The target is an Actinomycetes protein of the glyoxalase/bleomycin resistance protein/dioxygenase family.

Its sequence: MTGRWPALFSGWRENVVMVTFKINLLVVYTADLDACGEFYGRLGLRFTRERHGSGPEHLAATLADGSVLELYPARSGVPTGRLRLGLTVDPGTTEPPLPPGCHVLQDPDGRTVDLQVGIR

The site combines a helical face bearing Ala35, Glu38, Phe39 and Arg42, a strand running from His103 to Asp107, and loop residues including Pro96, Leu98, Pro108 and Asp109.

The binder, a 124-residue nanobody numbered sequentially along its chain, starts as: QVQLVESGGGLVQAGGSLRLSCAASRRIGSLYIMAWFRQAPGKEREFVAKIGGSGGSTTYGDSVKGRFTISRDNAEYLVYLQMDSLKPEDTAVYYCAANLLGLLSDSEEAYDYWGQGTQVTVSS

Its CDR1 loop meets the helix, CDR2 reaches Pro108 and Asp109, and CDR3 pairs with the strand. Every structure and binding effect described here is computed, not measured. Each design makes substitutions in the baseline, the best binder so far, and is compared with it.

## Design 1: Arg26Phe and Gly53Lys

The binder's Arg26, in CDR1, has no lasting target contact, and Gly53, in CDR2, only grazes the target's Gln106 and Pro108. Do Arg26Phe and Gly53Lys make the binder less effective?

Yes, far less by prediction, and no reliable complex emerges. Lysine may crowd a spot suited to glycine, but the substitutions cannot be judged separately.

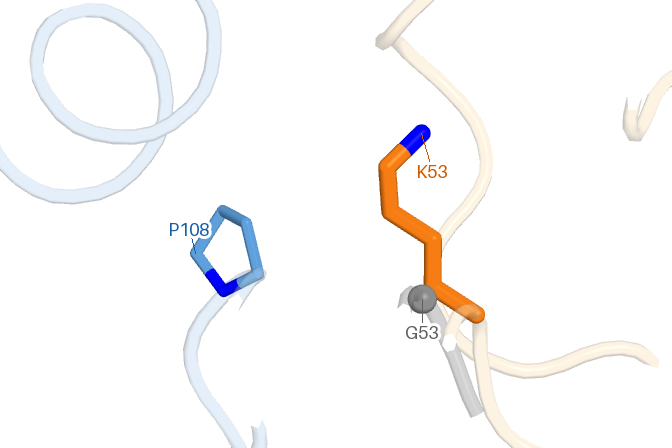
Gly53Lys beside target Pro108, with the old side chain in gray, the new one in orange and the target in blue. The close-ups each come from a single predicted structure, whose polar contacts are dashed; the description keeps to bonds found in a majority of the models.

## Design 2: Ser54Gln

In CDR2, Ser54 shares a backbone hydrogen bond with the target's Pro108 and rests against Asp109. Is Ser54Gln a gain, a loss or neutral for binding?

A large predicted loss. The binder can no longer be placed with confidence, so the reason is uncertain; perhaps glutamine cannot reproduce serine's close fit against this turn.

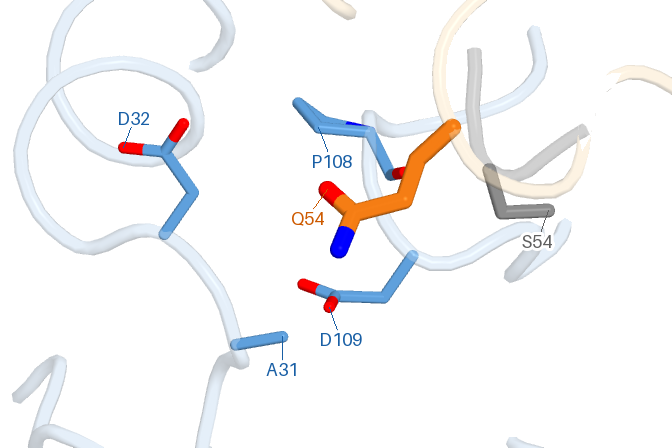
Ser54Gln with target Ala31, Asp32, Pro108 and Asp109.

## Design 3: Gly102Arg

Gly102, in CDR3, hydrogen-bonds backbone to backbone with the target's Gln106. Is Gly102Arg worth making?

Probably, yes: a gain in binding is predicted, and this becomes the baseline. Arginine keeps that bond, lies against the target's Phe39, Gln106, Asp107 and Pro108, and hydrogen-bonds to the backbone of Gln106 and Asp107. Its long stem and polar tip likely let it pack and bond at once. Elsewhere, binder Leu101 meets target Arg42, and Ser54 trades its earlier contacts for a bond to target Gln106.

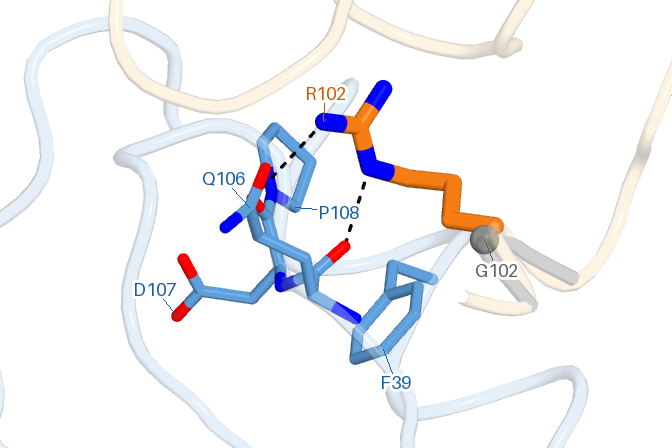
Gly102Arg with target Phe39, Gln106, Asp107 and Pro108.

## Design 4: Leu31Ala

Leu31, in CDR1, leans on Ala35 and Glu38 of the target helix. With Leu31Ala, is binding increased, decreased or unchanged?

Increased, the prediction says, so Ala31 joins Arg102 in the baseline. Alanine keeps both contacts, and its backbone hydrogen-bonds to Glu38. Binder Ser54 switches from target Gln106 to the backbone of Asp109, and binder Gly55 gains a backbone bond with Pro108. Leucine's particular shape may have hindered the seating of the loops.

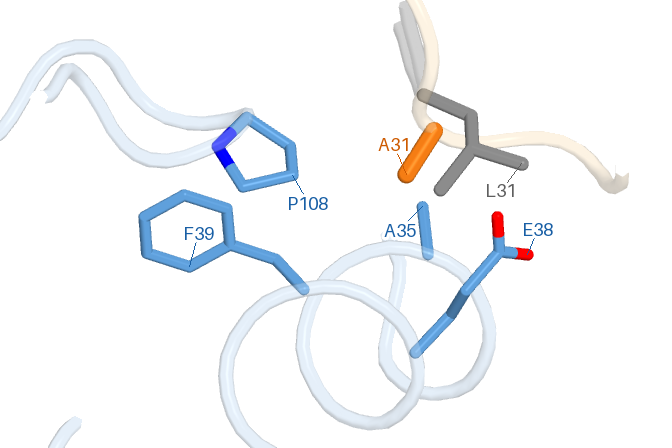
Leu31Ala with target Ala35, Glu38, Phe39 and Pro108.

## Design 5: Ser54Asp

The binder's Ser54 now hydrogen-bonds to the target backbone at Asp109 and Gly110. Is it fair to say that Ser54Asp outperforms the baseline?

No, it is predicted to underperform. Aspartate holds no stable contact, and the neighboring bond from Gly55 to target Pro108 disappears. Unlike serine's hydroxyl, a carboxylate cannot donate a hydrogen bond, and Asp109 may also repel it.

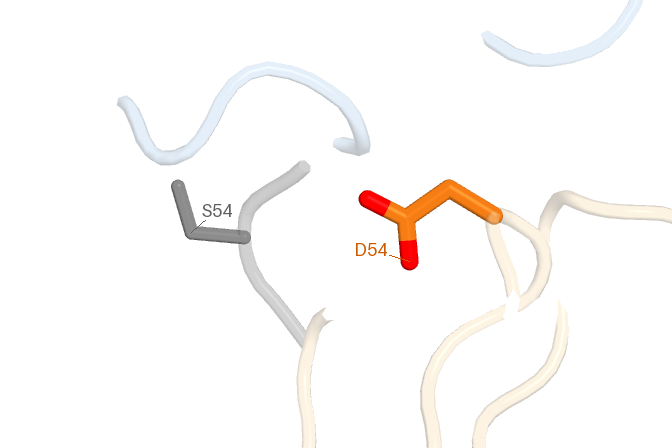
Ser54Asp, with the old binder laid onto the new pose and no target residue near enough to draw.

## Design 6: Ser30Asn and Gly53Ile

The backbone of Ser30, in CDR1, bonds to the target's Glu38, while binder Gly53 just brushes Pro108. Do Ser30Asn and Gly53Ile render the binder less effective?

Yes, predicted binding falls sharply, leaving no trustworthy pose. Both designs that replace Gly53 fare badly, which suggests a need for glycine's size or flexibility, though each carries a second substitution.

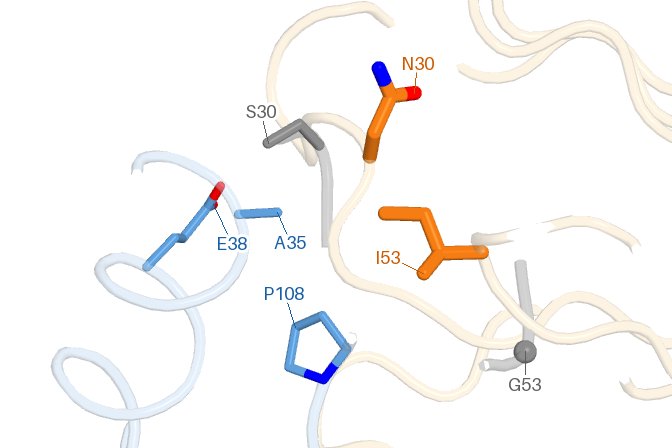
Ser30Asn and Gly53Ile with target Ala35, Glu38 and Pro108.

## Design 7: Arg102Leu

The binder's Arg102 lies against target Phe39, Asp107 and Pro108 and bonds to the backbone of Gln106 and Asp107. Would you call Arg102Leu a gain, a loss or neutral?

A heavy loss in computed binding, with no dependable placement on the target. Leucine offers a greasy surface but no side-chain hydrogen bonds, so packing alone seems insufficient here.

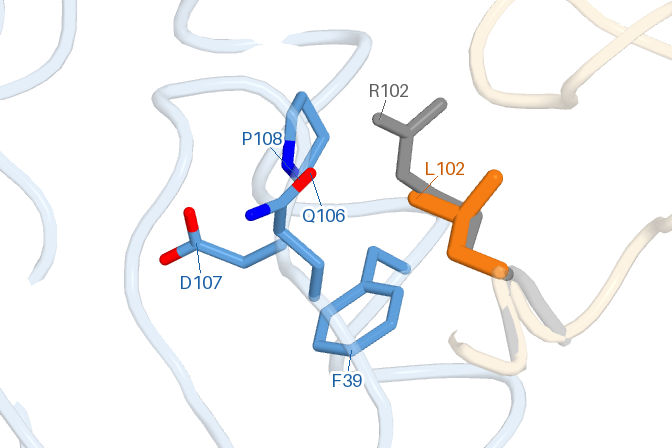
Arg102Leu with target Phe39, Gln106, Asp107 and Pro108.

## Design 8: Tyr32Lys

Tyr32, in CDR1, makes only glancing contact with the target's Glu38. Is Tyr32Lys worthwhile?

Probably not; binding is predicted to fall. Lysine forms a salt bridge with Glu38 but also sits near the target's positive Arg42, and binder Ser54 loses its bond to Asp109. Repulsion may outweigh the new attraction, since a charge feels all its neighbors.

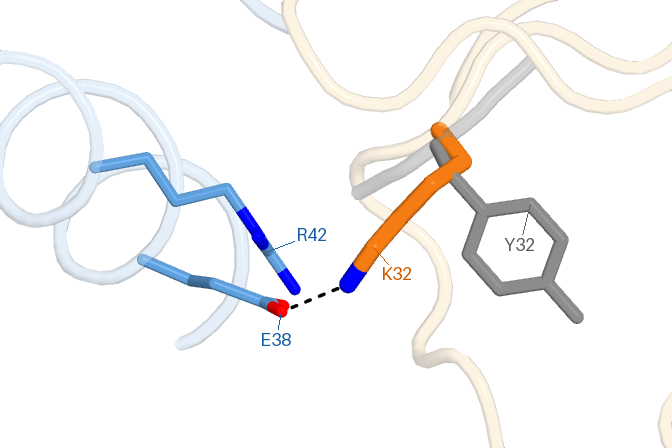
Tyr32Lys with target Glu38 and Arg42.

## Design 9: Ala31Ile and Leu100Gln

Binder Ala31 touches target Ala35 and Glu38, bonding to the latter through its backbone. Leu100, in CDR3, rests on target Arg42 and Pro96. Do Ala31Ile and Leu100Gln increase binding, decrease it or leave it unchanged?

Predicted binding is about unchanged, so the baseline stays. Both new residues keep the packing. Gln100 adds a hydrogen bond to Arg42, while position 31 loses its bond and CDR2 exchanges bonds to Pro108 and Asp109 for one to Gln106. These changes may roughly cancel.

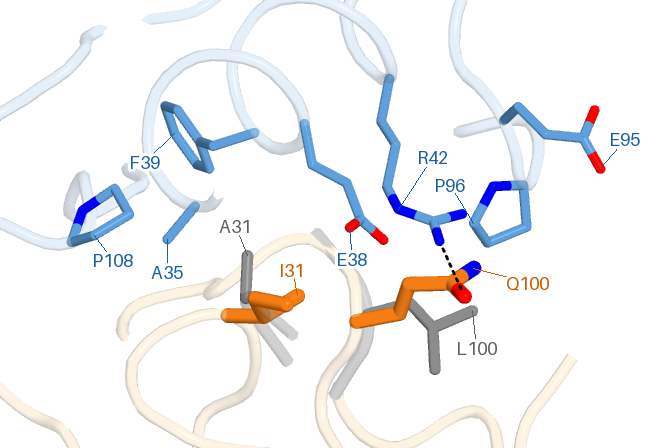
Ala31Ile and Leu100Gln with target residues including Ala35, Glu38, Arg42 and Pro96.

## Design 10: Arg102Ile and Leu103Ile

In CDR3, Arg102 spans target Phe39 and the stretch from Gln106 to Pro108, while Leu103 sits against target Leu98 and Leu105. Does a binder with Arg102Ile and Leu103Ile outperform the baseline?

No, it is computed to do far worse, and its position on the target is uncertain. Losing arginine's hydrogen bonds could suffice to explain this, so the effect of Leu103Ile is unknown.

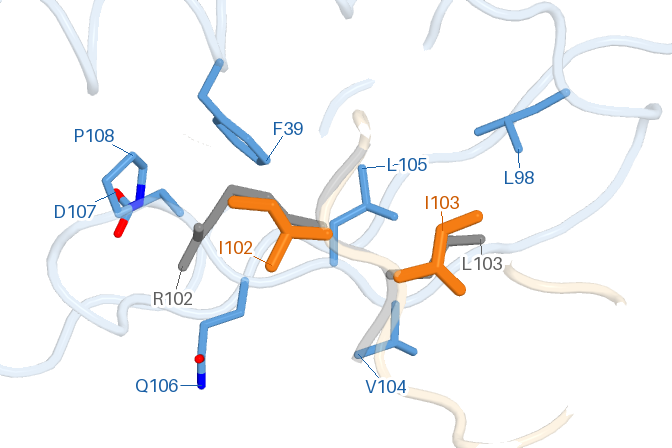
Arg102Ile and Leu103Ile with target Phe39, Leu98 and Val104 through Pro108.

## Design 11: Arg102Asn

The side chain of binder Arg102 reaches the target backbone at Gln106 and Asp107. Does Arg102Asn leave the binder less effective?

Yes, much weaker binding is expected, and no convincing complex forms. Asparagine can donate hydrogen bonds too, but it is short and uncharged, so arginine's reach or charge probably matters.

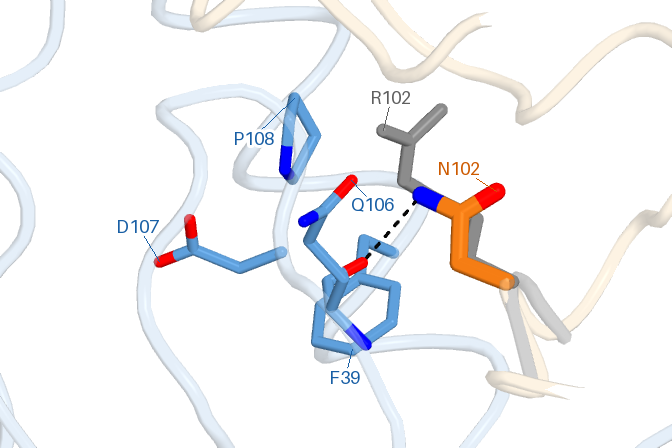
Arg102Asn with target Phe39, Gln106, Asp107 and Pro108.

## Design 12: Ala31Tyr

Binder Ala31 sits against target Ala35 and Glu38, its backbone bonded to Glu38. Is Ala31Tyr a gain, a loss or neutral?

Neutral in the prediction, and alanine stays. Tyrosine keeps the packing and extends it to target Asp34, but the bond to Glu38 goes and CDR2 exchanges bonds as in design 9. This position apparently has room for a large residue, so smallness alone does not explain alanine's advantage over leucine.

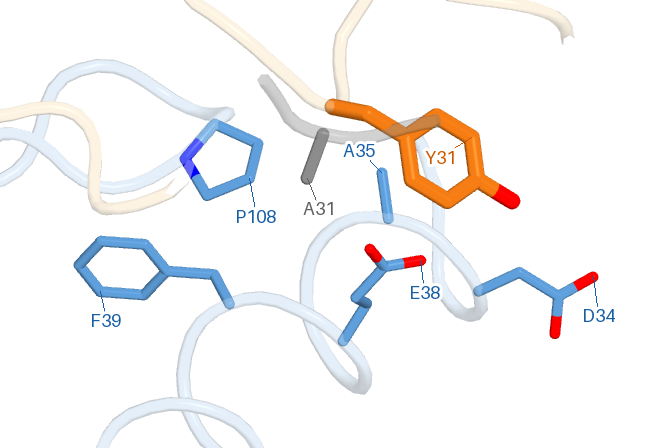
Ala31Tyr with target Asp34, Ala35, Glu38, Phe39 and Pro108.

## Design 13: Tyr32Thr and Leu104Ile

Binder Tyr32 skims target Glu38. Leu104, in CDR3, pairs its backbone with target Val104 and lies along Val104, Leu105 and Gln106. Are Tyr32Thr and Leu104Ile worth making?

Probably, yes. A large gain is predicted, and both enter the baseline. Thr32 hydrogen-bonds to target Arg42, while Ile104 keeps leucine's contacts. The backbone of binder Leu100 also bonds to Arg42, and binder Ala31 and Arg102 gain packing against Phe39 and Gln106, respectively. A small, neutral threonine may let the helix sit closer, and beta-branched isoleucine may steady the strand pairing, but neither can be credited alone.

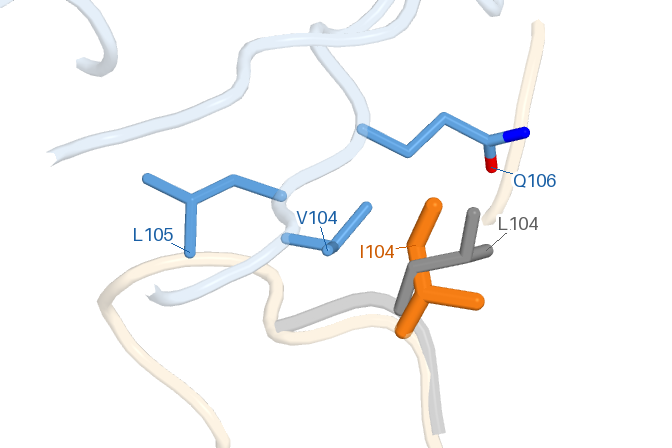
Leu104Ile with target Val104, Leu105 and Gln106.

## Design 14: Ile28Thr and Gly55Arg

Ile28, in CDR1, scarcely reaches target Glu38 and Arg42, and Gly55, in CDR2, shares a backbone bond with Pro108. With Ile28Thr and Gly55Arg, does binding rise, fall or hold level?

Modelled binding holds about level, and neither is kept. Thr28 remains peripheral. Arg55 preserves the backbone bond and touches the target's Ala31, Pro79 and Asp109. These contacts at the rim may be too exposed to add much.

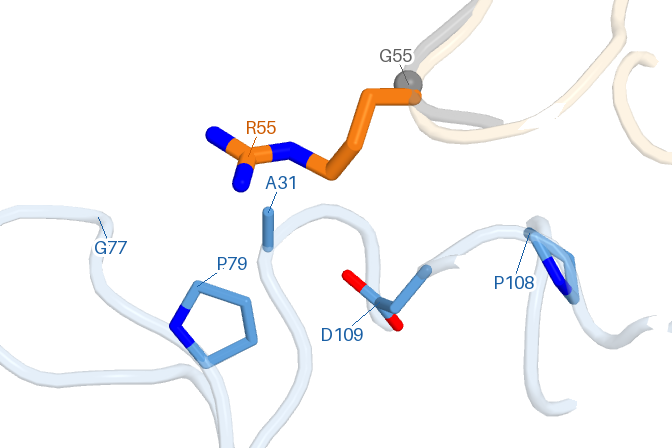
Gly55Arg with target Ala31, Gly77, Pro79, Pro108 and Asp109.

## Design 15: Ser54Tyr and Arg102Ser

Binder Ser54 bonds to the target backbone at Asp109 and Gly110, while Arg102 engages target Phe39 and Gln106 through Pro108. Can we say that Ser54Tyr with Arg102Ser beats the baseline?

No, predicted binding falls far short. Tyr54 lies against Gln106, Pro108, Asp109 and Gly110 without serine's hydrogen bonds. Ser102 retains only the backbone bond to Gln106, and binder Ala31 loses its packing against Ala35 and Glu38. The missing arginine is a likely cause, though tyrosine may contribute.

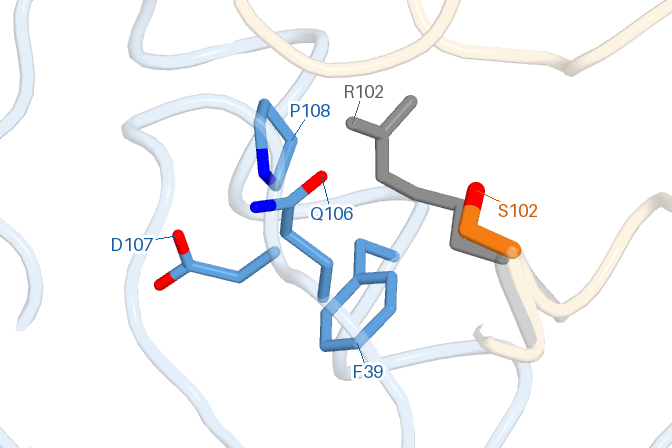
Arg102Ser with target Phe39, Gln106, Asp107 and Pro108.

## What this target wants

The best binder is design 13, carrying Leu31Ala, Tyr32Thr, Gly102Arg and Leu104Ile, and it is predicted to bind far better than the starting nanobody.

Its sequence: QVQLVESGGGLVQAGGSLRLSCAASRRIGSATIMAWFRQAPGKEREFVAKIGGSGGSTTYGDSVKGRFTISRDNAEYLVYLQMDSLKPEDTAVYYCAANLLRLISDSEEAYDYWGQGTQVTVSS

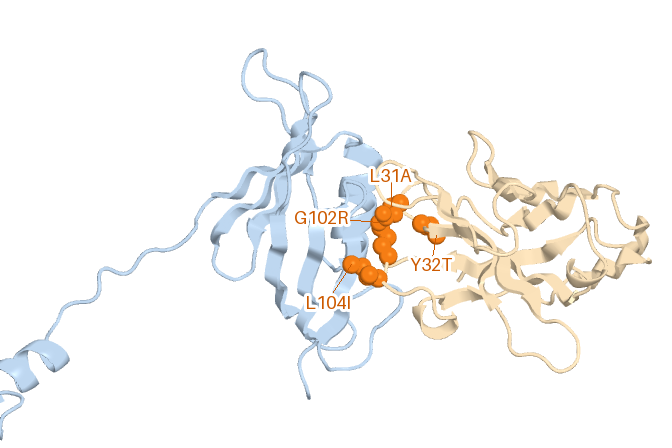
The final complex, with the target in pale blue, the binder in pale orange and the substituted side chains as orange spheres.

The predictions favor a CDR3 that pairs with the target strand through the backbone of positions 102 and 104. Arginine at 102 is the clearest preference, combining packing against target Phe39 with hydrogen bonds to the backbone of Gln106 and Asp107. Around it, the binder's hydrophobic Leu100, Leu101, Leu103 and Ile104 cover target Pro96, Leu98, Val104 and Leu105.

In CDR1, they favor alanine over leucine at 31, although tyrosine serves about as well. At 32, neutral threonine bonds to target Arg42, a choice supported only together with Ile104. In CDR2, they favor serine at 54, its hydroxyl reaching the target backbone at Asp109 and Gly110.

They argue against replacing Arg102 or Ser54, against putting lysine at 32 beside the target's Arg42 and, less certainly, against adding bulk at Gly53. Extra contacts at the rim bring no clear predicted benefit.